# Side-chain substitutions in a minibinder against a Bradyrhizobium AraC family regulator

The target was an AraC family transcriptional regulator from Bradyrhizobium, possibly a single domain of it.

Target sequence: MKWKGRHADIMARFEEALAVRNEGHLNLSGLCATIGVPERTLRLCCAEFLGISPGRYHLLRRLNRARSALRRANPDTASVSEIARDHQFTELGRFAVAYRAVFGETPSSTLRRVSNGTE

Starting minibinder: MSDRERILAEVKKILDSADWSKPDEIVKALREVAKKEGKNKKIINKEIEKLSKEFKAAAKKIKDPKKLIKKYEDIAGKFYIKLLFALPLD

Co-folded model of the target and the binder:
């Protein structure tokens, strides 16, 4: 594909690999082996296209998935700790800190909120 | 197939068959993809407008037709990757 240069192809393969692996810890060396590039090359591509590191993107990706789960969950029966564990966050306190830093609200606040599109 | 996967497949089809000498036609086709979307329309339109602006800036700066087409292809590749990472995963 002429429009998908080498660096764009690397980024597409990165996202595909993250989608398949669904891992808590980013195994960057294993992921790079799957893609077929050195770690330095992937870091440069992520900086170019996303402005963040591969590890930072992986964390944000997991936090966004957890937020979606919290929004869909029934606040009467669901727990923040269970949803955090489902998204490979083993320590609830660290999850809550990272979550609030990114979204500006606590996971509990998200769980208890009724959104216009989810009822 | 998720909305994200369907949108990216449609965008990929447009770019794969693109006439790179006609960037306005490429932008027009991409806008038609966005028109069909609900929750994702705003995200897609935002990236399309960046693409359109970058195409126009490249056309002002680059006079060699072959270099200009190469630049359009590079711009479109970045557009596709930004969509890939911006569209919701669920």
């Amino acid at each position: 594909m002429k429009w998908k240069g080498r660096h764009a192809d690397i980024m597409a393969r990165f996202e595909e690999a993250l989608a398949v692996r669904n891992e808590g810890h980013l195994n960057l060396s294993g992921l790079c082996a799957t893609i077929g590039v050195p770690e330095r090359t992937l870091r440069l591509c992520c900086a170019e296209f996303l402005g963040i590191s591969p590890g930072r993107y992986h964390l944000l990706r997991r936090l966004n998935r957890a937020r979606s789960a919290l929004r869909r969950a029934n606040p009467d029966t669901a727990s923040v700790s269970e949803i955090a564990r489902d998204h490979q966050f083993t320590e609830l306190g660290r999850f809550a800190v990272a979550y609030r830093a990114v979204f500006g609200e606590t996971p509990s606040s998200t769980l208890r909120r009724v959104s216009n599109g989810t009822e | 197939m998720s909305d994200r996967e369907r949108i990216l497949a449609e965008v990929k089809k447009i770019l794969d068959s693109a006439d790179w000498s006609k960037p306005d036609e490429i932008v027009k086709a991409l806008r038609e993809v966005a028109k069909k979307e609900g929750k994702n329309k705003k995200i897609i339109n935002k990236e399309i407008e960046k693409l359109s602006k970058e195409f126009k800036a490249a056309a002002k700066k680059i006079k060699d037709p072959k270099k200009l087409i190469k630049k359009y292809e590079d711009i479109a590749g970045k557009f596709y990757i930004k969509l890939l990472f911006a569209l919701p995963l669920d």

All structures and outcomes described here were computed, and none rests on a binding measurement.

## The C-terminal loop and the residues around target W3

Round 1 introduced D74E/L89F into the starting binder, and predicted affinity rose. In the C-terminal loop, F89 lay against target R61 and R65, as the leucine had. On helix 4, E74 just reached target W3, whereas D74 had made no consistent contact. A flat ring may suit the arginine side chains better than leucine does, although either substitution could have supplied the gain. This variant became the working design.

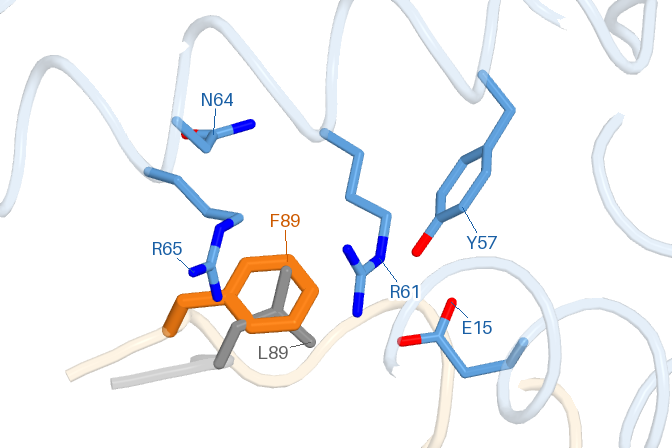
Binder L89F with target E15, Y57, R61, N64 and R65; in the close-ups, the old side chain is gray, the new one orange and target residues blue. The close-ups each come from a single predicted structure, whose polar contacts are dashed; only those that persist from model to model count as bonds in the text.

In round 2, D16Q/Y80F brought a large predicted loss, and the complex could not be modelled reliably. Binder D16, on helix 1, had hydrogen-bonded to target W3, while Y80 on helix 4 rested against the same tryptophan. Removing the carboxylate and the tyrosine hydroxyl together may have loosened the site that held it.

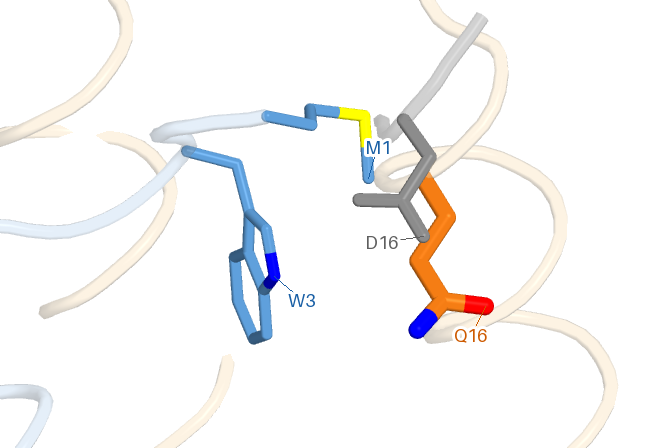
Binder D16Q beside target M1 and W3.

The L15I/I81F variant of round 3 was predicted to bind far more weakly, with no dependable placement on the target. Binder L15 had contacted target W3 from helix 1, and I81 on helix 4 had fitted among target A8, M11, A12 and F49. Both replacements were hydrophobic, which suggests a problem of shape: isoleucine branches nearer the backbone than leucine, and phenylalanine needs more room than isoleucine.

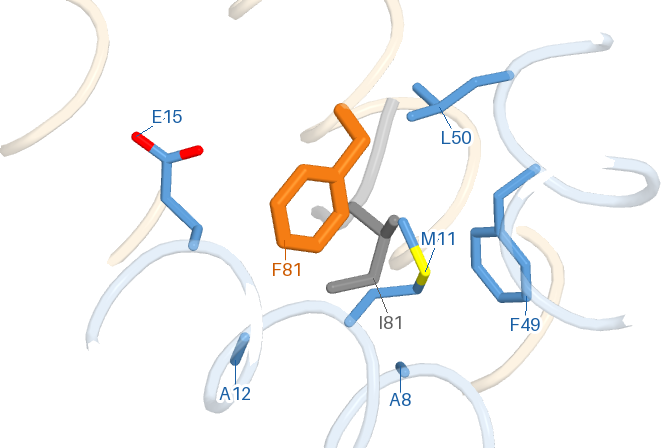
Binder I81F among target A8, M11, A12, E15, F49 and L50.

Round 4 tested E73D/D90Q. Predicted affinity fell sharply, and the binding mode became uncertain. Binder E73 on helix 4 had lain against target W3, and the terminal D90 had formed a backbone hydrogen bond with target R72. The shorter aspartate may not have reached the tryptophan, while glutamine removed a negative charge near an arginine.

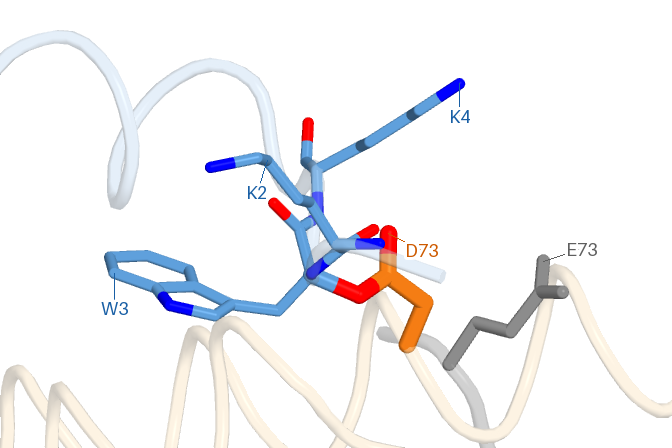
Binder E73D with target K2, W3 and K4.

K12R/D90M, in round 5, was predicted to be severely damaging and yielded no trustworthy complex. Binder K12 on helix 1 had touched target M1 and W3. Arginine preserved its charge but added a broad tip that may have fitted poorly, and methionine replaced the acid of D90 with a nonpolar chain near target R72.

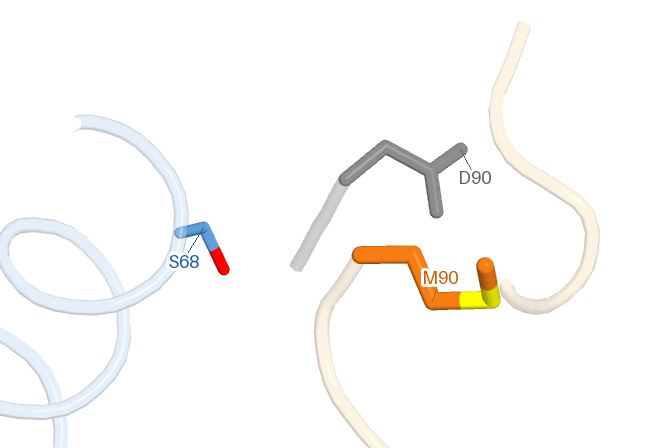
Binder D90M near target S68.

Round 6 placed two tryptophans on helix 1 with K12W/L15W, at a large predicted cost. The original binder residues had both bordered target W3, with K12 also meeting target M1. The variant could not be positioned with confidence, plausibly because two bulky rings crowded the space that the target's own tryptophan occupied.

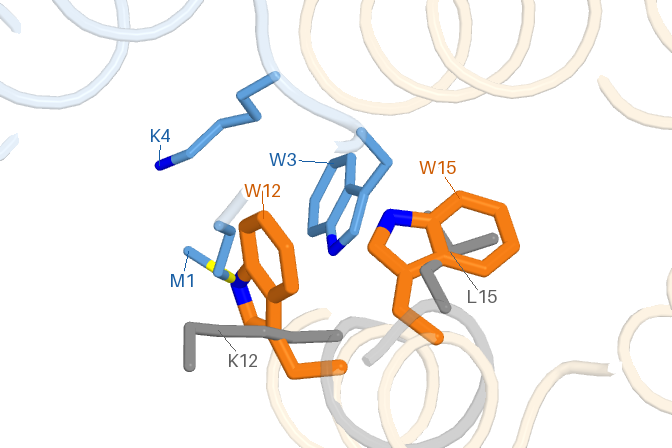
Binder K12W/L15W, laid onto the earlier design's pose, with target M1, W3 and K4.

With K12E/Y80L in round 7, the binder was predicted to bind much more weakly, and its position was unresolved. One substitution reversed the charge beside target M1 and W3, and the other removed an aromatic neighbour of that tryptophan. Since basic, aromatic and acidic replacements of binder K12 had all accompanied losses, charge alone seemed an unlikely explanation, though each had come with a second substitution.

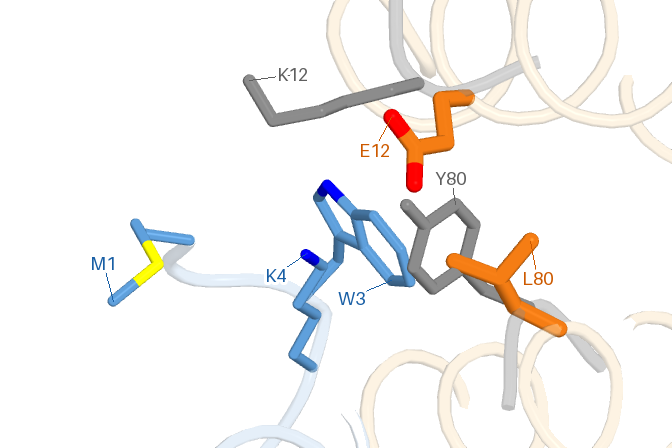
Binder K12E/Y80L around target M1, W3 and K4.

Round 8 combined E73D/D90E and produced a steep fall in predicted affinity, again without a credible complex. Glutamate conserved the charge of binder D90, which had hydrogen-bonded with target R72, yet this did not rescue E73D. Shortening the binder's contact with target W3 could therefore explain rounds 4 and 8, but a specific need for aspartate at position 90 could not be excluded.

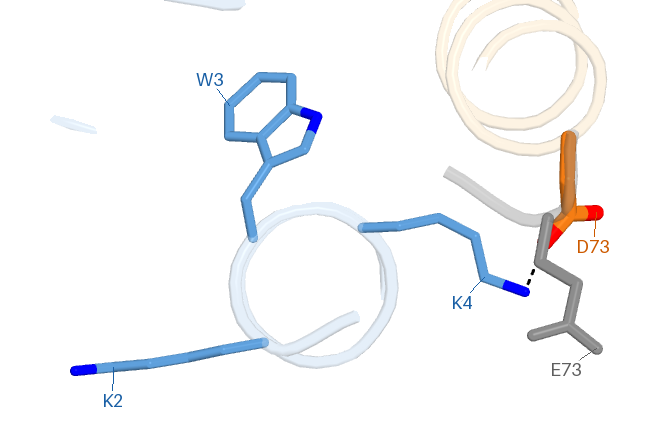
Binder E73D next to target K2, W3 and K4.

## Helix 4 and the face formed by target M11, E15 and F49

In round 9, D16T/I81L was predicted to be highly damaging, leaving the arrangement of the two proteins in doubt. Threonine was shorter than binder D16 and lacked the carboxylate suited to hydrogen bonding with target W3. Leucine matched I81 in size but branched differently, and may have fitted less well among target A8, M11, A12 and F49.

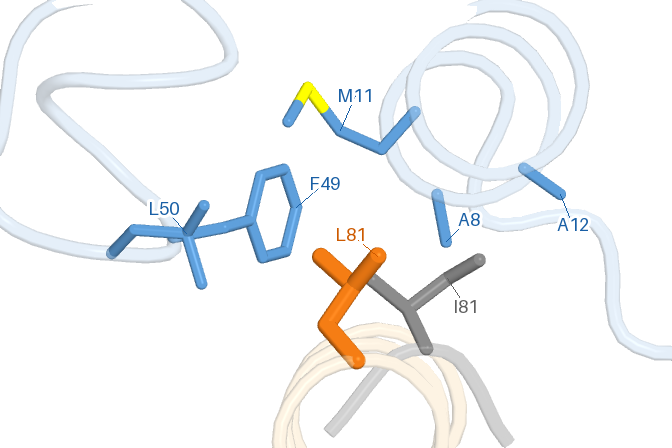
Binder I81L with target A8, M11, A12, F49 and L50.

A large predicted loss followed I62V/G77V in round 10, and no reliable binding mode emerged. Binder I62, in a loop, had no persistent contact with the target, whereas G77 on helix 4 grazed target W3 and A8. Valine at position 77 may have obstructed a close approach that glycine allowed, although an effect of I62V on the binder's fold was also possible.

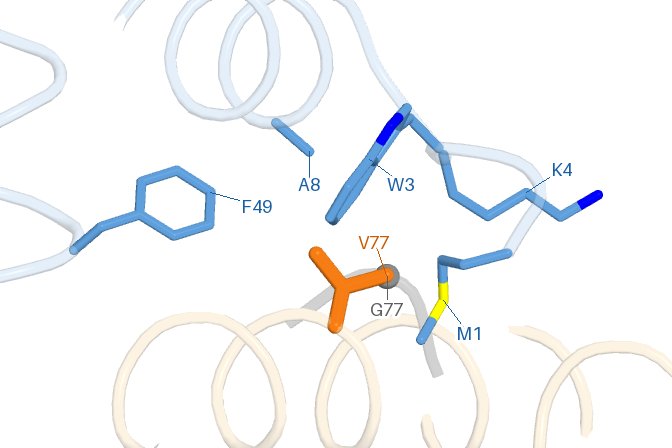
Binder G77V facing target M1, W3, K4, A8 and F49.

Round 11 made two helix 4 substitutions, E74M/F85M, and predicted affinity dropped steeply. Binder E74 had only brushed target W3, but F85 had spread across target M11, F14, E15, L50 and Y57. Methionine may not have reproduced that fit, or the loss of the glutamate may have mattered. The modelled complex was too uncertain to distinguish these explanations.

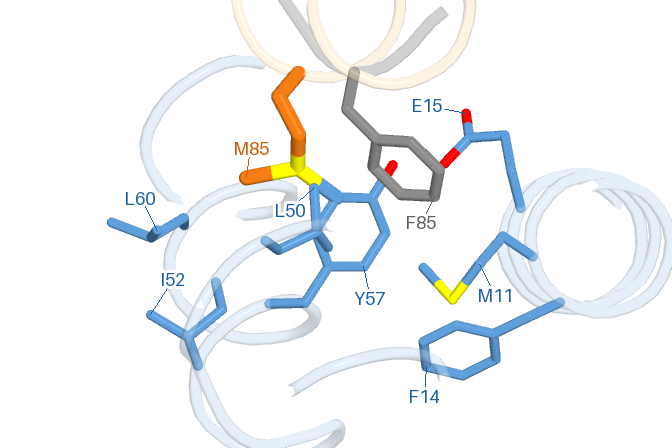
Binder F85M amid target M11, F14, E15, L50, I52, Y57 and L60.

The round 12 variant, D16E/L84V, was predicted to bind more weakly. Binder E16 still touched target W3 but no longer made the aspartate's hydrogen bond. On helix 4, V84 retained the leucine's contact with target E15 and lost that with A12. The neighbouring F85 also parted from target F14 and E15, and a new contact between binder F89 and target N64 apparently did not compensate.

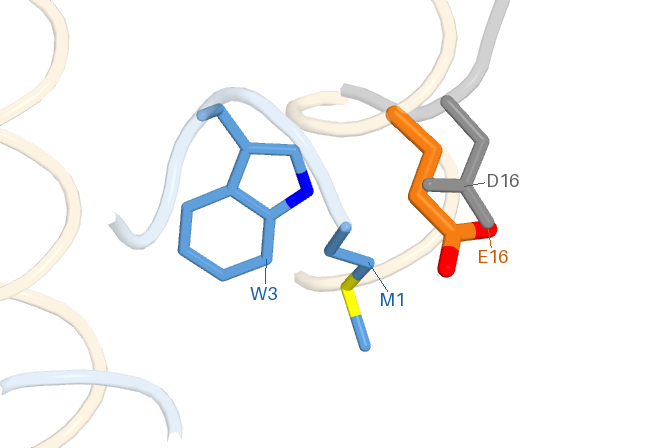
Binder D16E alongside target M1 and W3.

W20F/F85Y was predicted to be tolerated in round 13, with essentially no change in affinity. Binder F20, in the loop after helix 1, kept the tryptophan's contact with target W3 and added one with K2. Binder Y85 remained against target M11, L50 and Y57 and gained a hydrogen bond to the M11 backbone, but lost F14 and E15. These changes may have cancelled out, and the working design remained that of round 1.

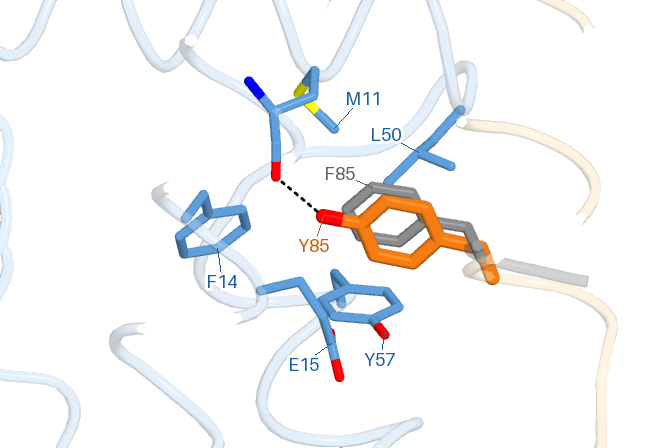
Binder F85Y with target M11, F14, E15, L50 and Y57.

Round 14 reduced two helix 4 side chains through I69A/L84S. The predicted loss was large, and the binder had no well-defined position. Binder L84 had covered target A12 and E15, which a small polar serine would be expected to do poorly. Binder I69 had not contacted the target consistently, so any effect of its truncation probably acted through the fold.

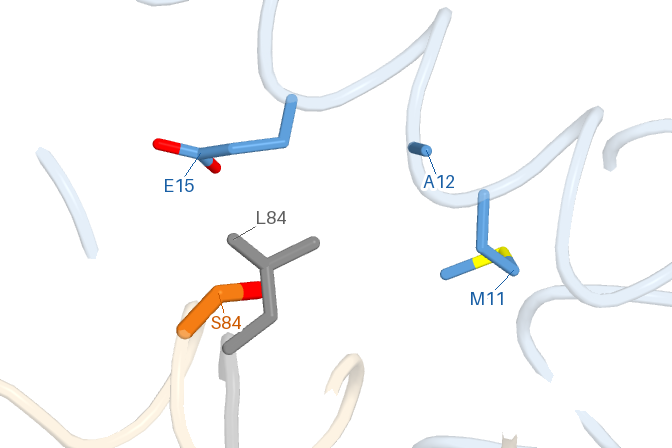
Binder L84S opposite target M11, A12 and E15.

In round 15, W20F/F85K gave a predicted gain. Binder F20 stayed against target W3, but K85 only skimmed target F49 and L50, giving up the broad contact of the phenylalanine. The binder settled into a different position, in which its R4 lay against target Y57 and hydrogen-bonded to it. Meanwhile, binder I81 left target A12, F89 left target R65, and binder E5 approached the like-charged target E15.

Because round 13 also contained W20F, the advantage over that variant came from lysine rather than tyrosine at position 85. It probably arose from the repositioning, since the lysine itself touched so little. Both substitutions entered the working design.

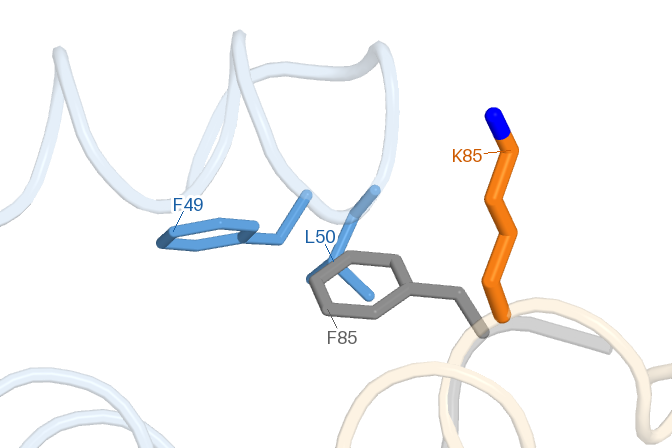
Binder F85K with target F49 and L50, the old binder laid onto the new pose.

## The binder's N-terminal region and helix 4

Round 16 introduced S2H/L15M, which was predicted to bind far more weakly. Near the binder's N-terminus, H2 formed a hydrogen bond with target R65, replacing the serine's marginal contacts with N64 and S68, while M15 preserved the contact with target W3. Binder I81 lost target H7, but A76 and L84 gained contacts with target W3 and L50, respectively. Binder K39 also moved away from the like-charged target R67 and R71. These mostly favorable changes did not explain the loss.

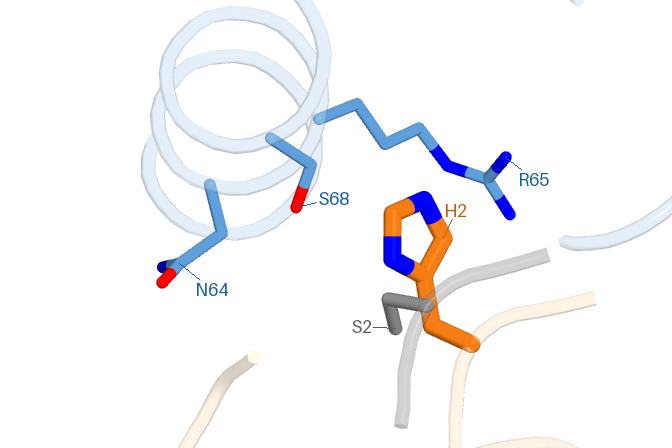
Binder S2H near target N64, R65 and S68.

Predicted affinity fell heavily with I81V/F89V in round 17, and the complex could not be placed with any certainty. In the working design, binder I81 met target H7, A8, M11 and F49, and F89 met target Y57, L60, R61 and N64. The smaller valines probably left both hydrophobic contacts incomplete.

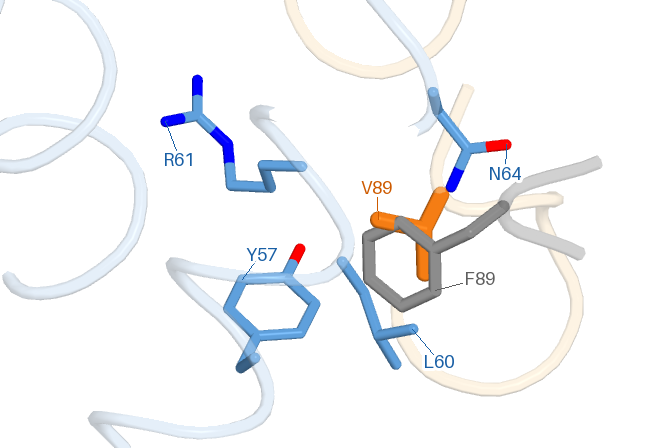
Binder F89V with target Y57, L60, R61 and N64.

For round 18, A76F/I81M on helix 4 resulted in a large predicted loss. Binder A76 had lightly touched target W3, but the much larger phenylalanine made no stable contact with the target. Binder M81 kept target A8, M11 and F49 and lost H7, while K12 moved from target W3 to A12. Some like-charge pairs separated, but the added bulk may have disturbed the fit around the tryptophan.

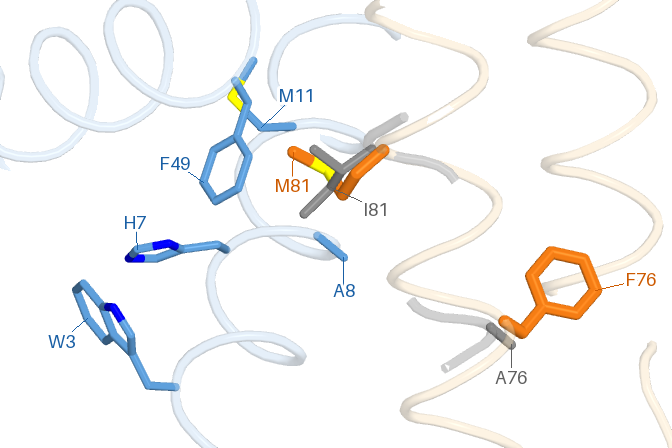
Binder I81M/A76F with target W3, H7, A8, M11 and F49.

Round 19 tested R4K/A76G, and predicted affinity rose markedly. On helix 1, binder K4 stayed against target Y57 without the arginine's hydrogen bond, and G76 brushed target W3 as the alanine had. Binder E5 gained a contact with target A19, and L84 gained one with target L50. Like-charge pairings disappeared between binder K12 and target K4, and between binder K39 and target R67 and R71.

The smaller side chains may have let the helices seat better. Reduced repulsion was unlikely to be the whole reason, since the same pairs had separated in round 16 or 18. Both substitutions were retained, with their individual contributions unresolved.

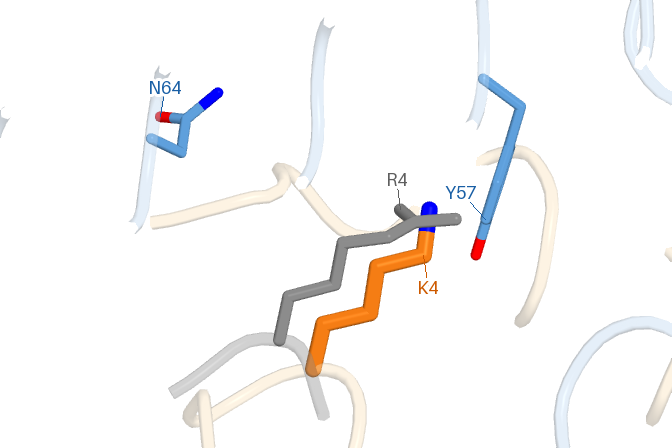
Binder R4K beside target Y57 and N64.

## The interface as a whole

The round 19 variant was the best design overall. It carried R4K/W20F/D74E/A76G/F85K/L89F, had a confidently modelled interface, and was predicted to bind far more tightly than the starting binder.

Final minibinder: MSDKERILAEVKKILDSADFSKPDEIVKALREVAKKEGKNKKIINKEIEKLSKEFKAAAKKIKDPKKLIKKYEEIGGKFYIKLLKALPFD

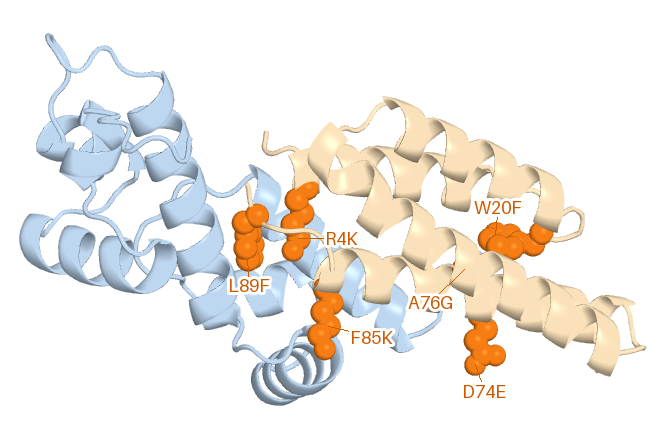
The whole final complex, with the target pale blue, the binder pale orange and side chains that differ from the start as orange spheres.

Because substitutions were always paired, preferences at single positions remain inferences. The predictions favor a close-fitting enclosure for target W3, formed by binder K12, L15, F20 and Y80, with D16 supplying a hydrogen bond. They also favor glutamate at binder position 73, beside target K2, and very small residues at 76 and 77.

Along helix 4, the predictions favor isoleucine at 81 against target H7, A8, M11 and F49, and leucine at 84 against target M11, E15, L50 and Y57. Position 85 did not require a ring, and lysine was preferred there over tyrosine. In the C-terminal loop, they favor phenylalanine at 89 against target Y57, L60, R61 and N64, with aspartate kept at 90. On helix 1, binder K4 lay against target Y57, while salt bridges joined binder E5 to target R61 and R65, and binder K12 to target E15 and E16.

The changes to avoid, according to these predictions, are added bulk around target W3, replacement of binder D16, any reshaping of I81, and smaller side chains at binder positions 73, 84 and 89.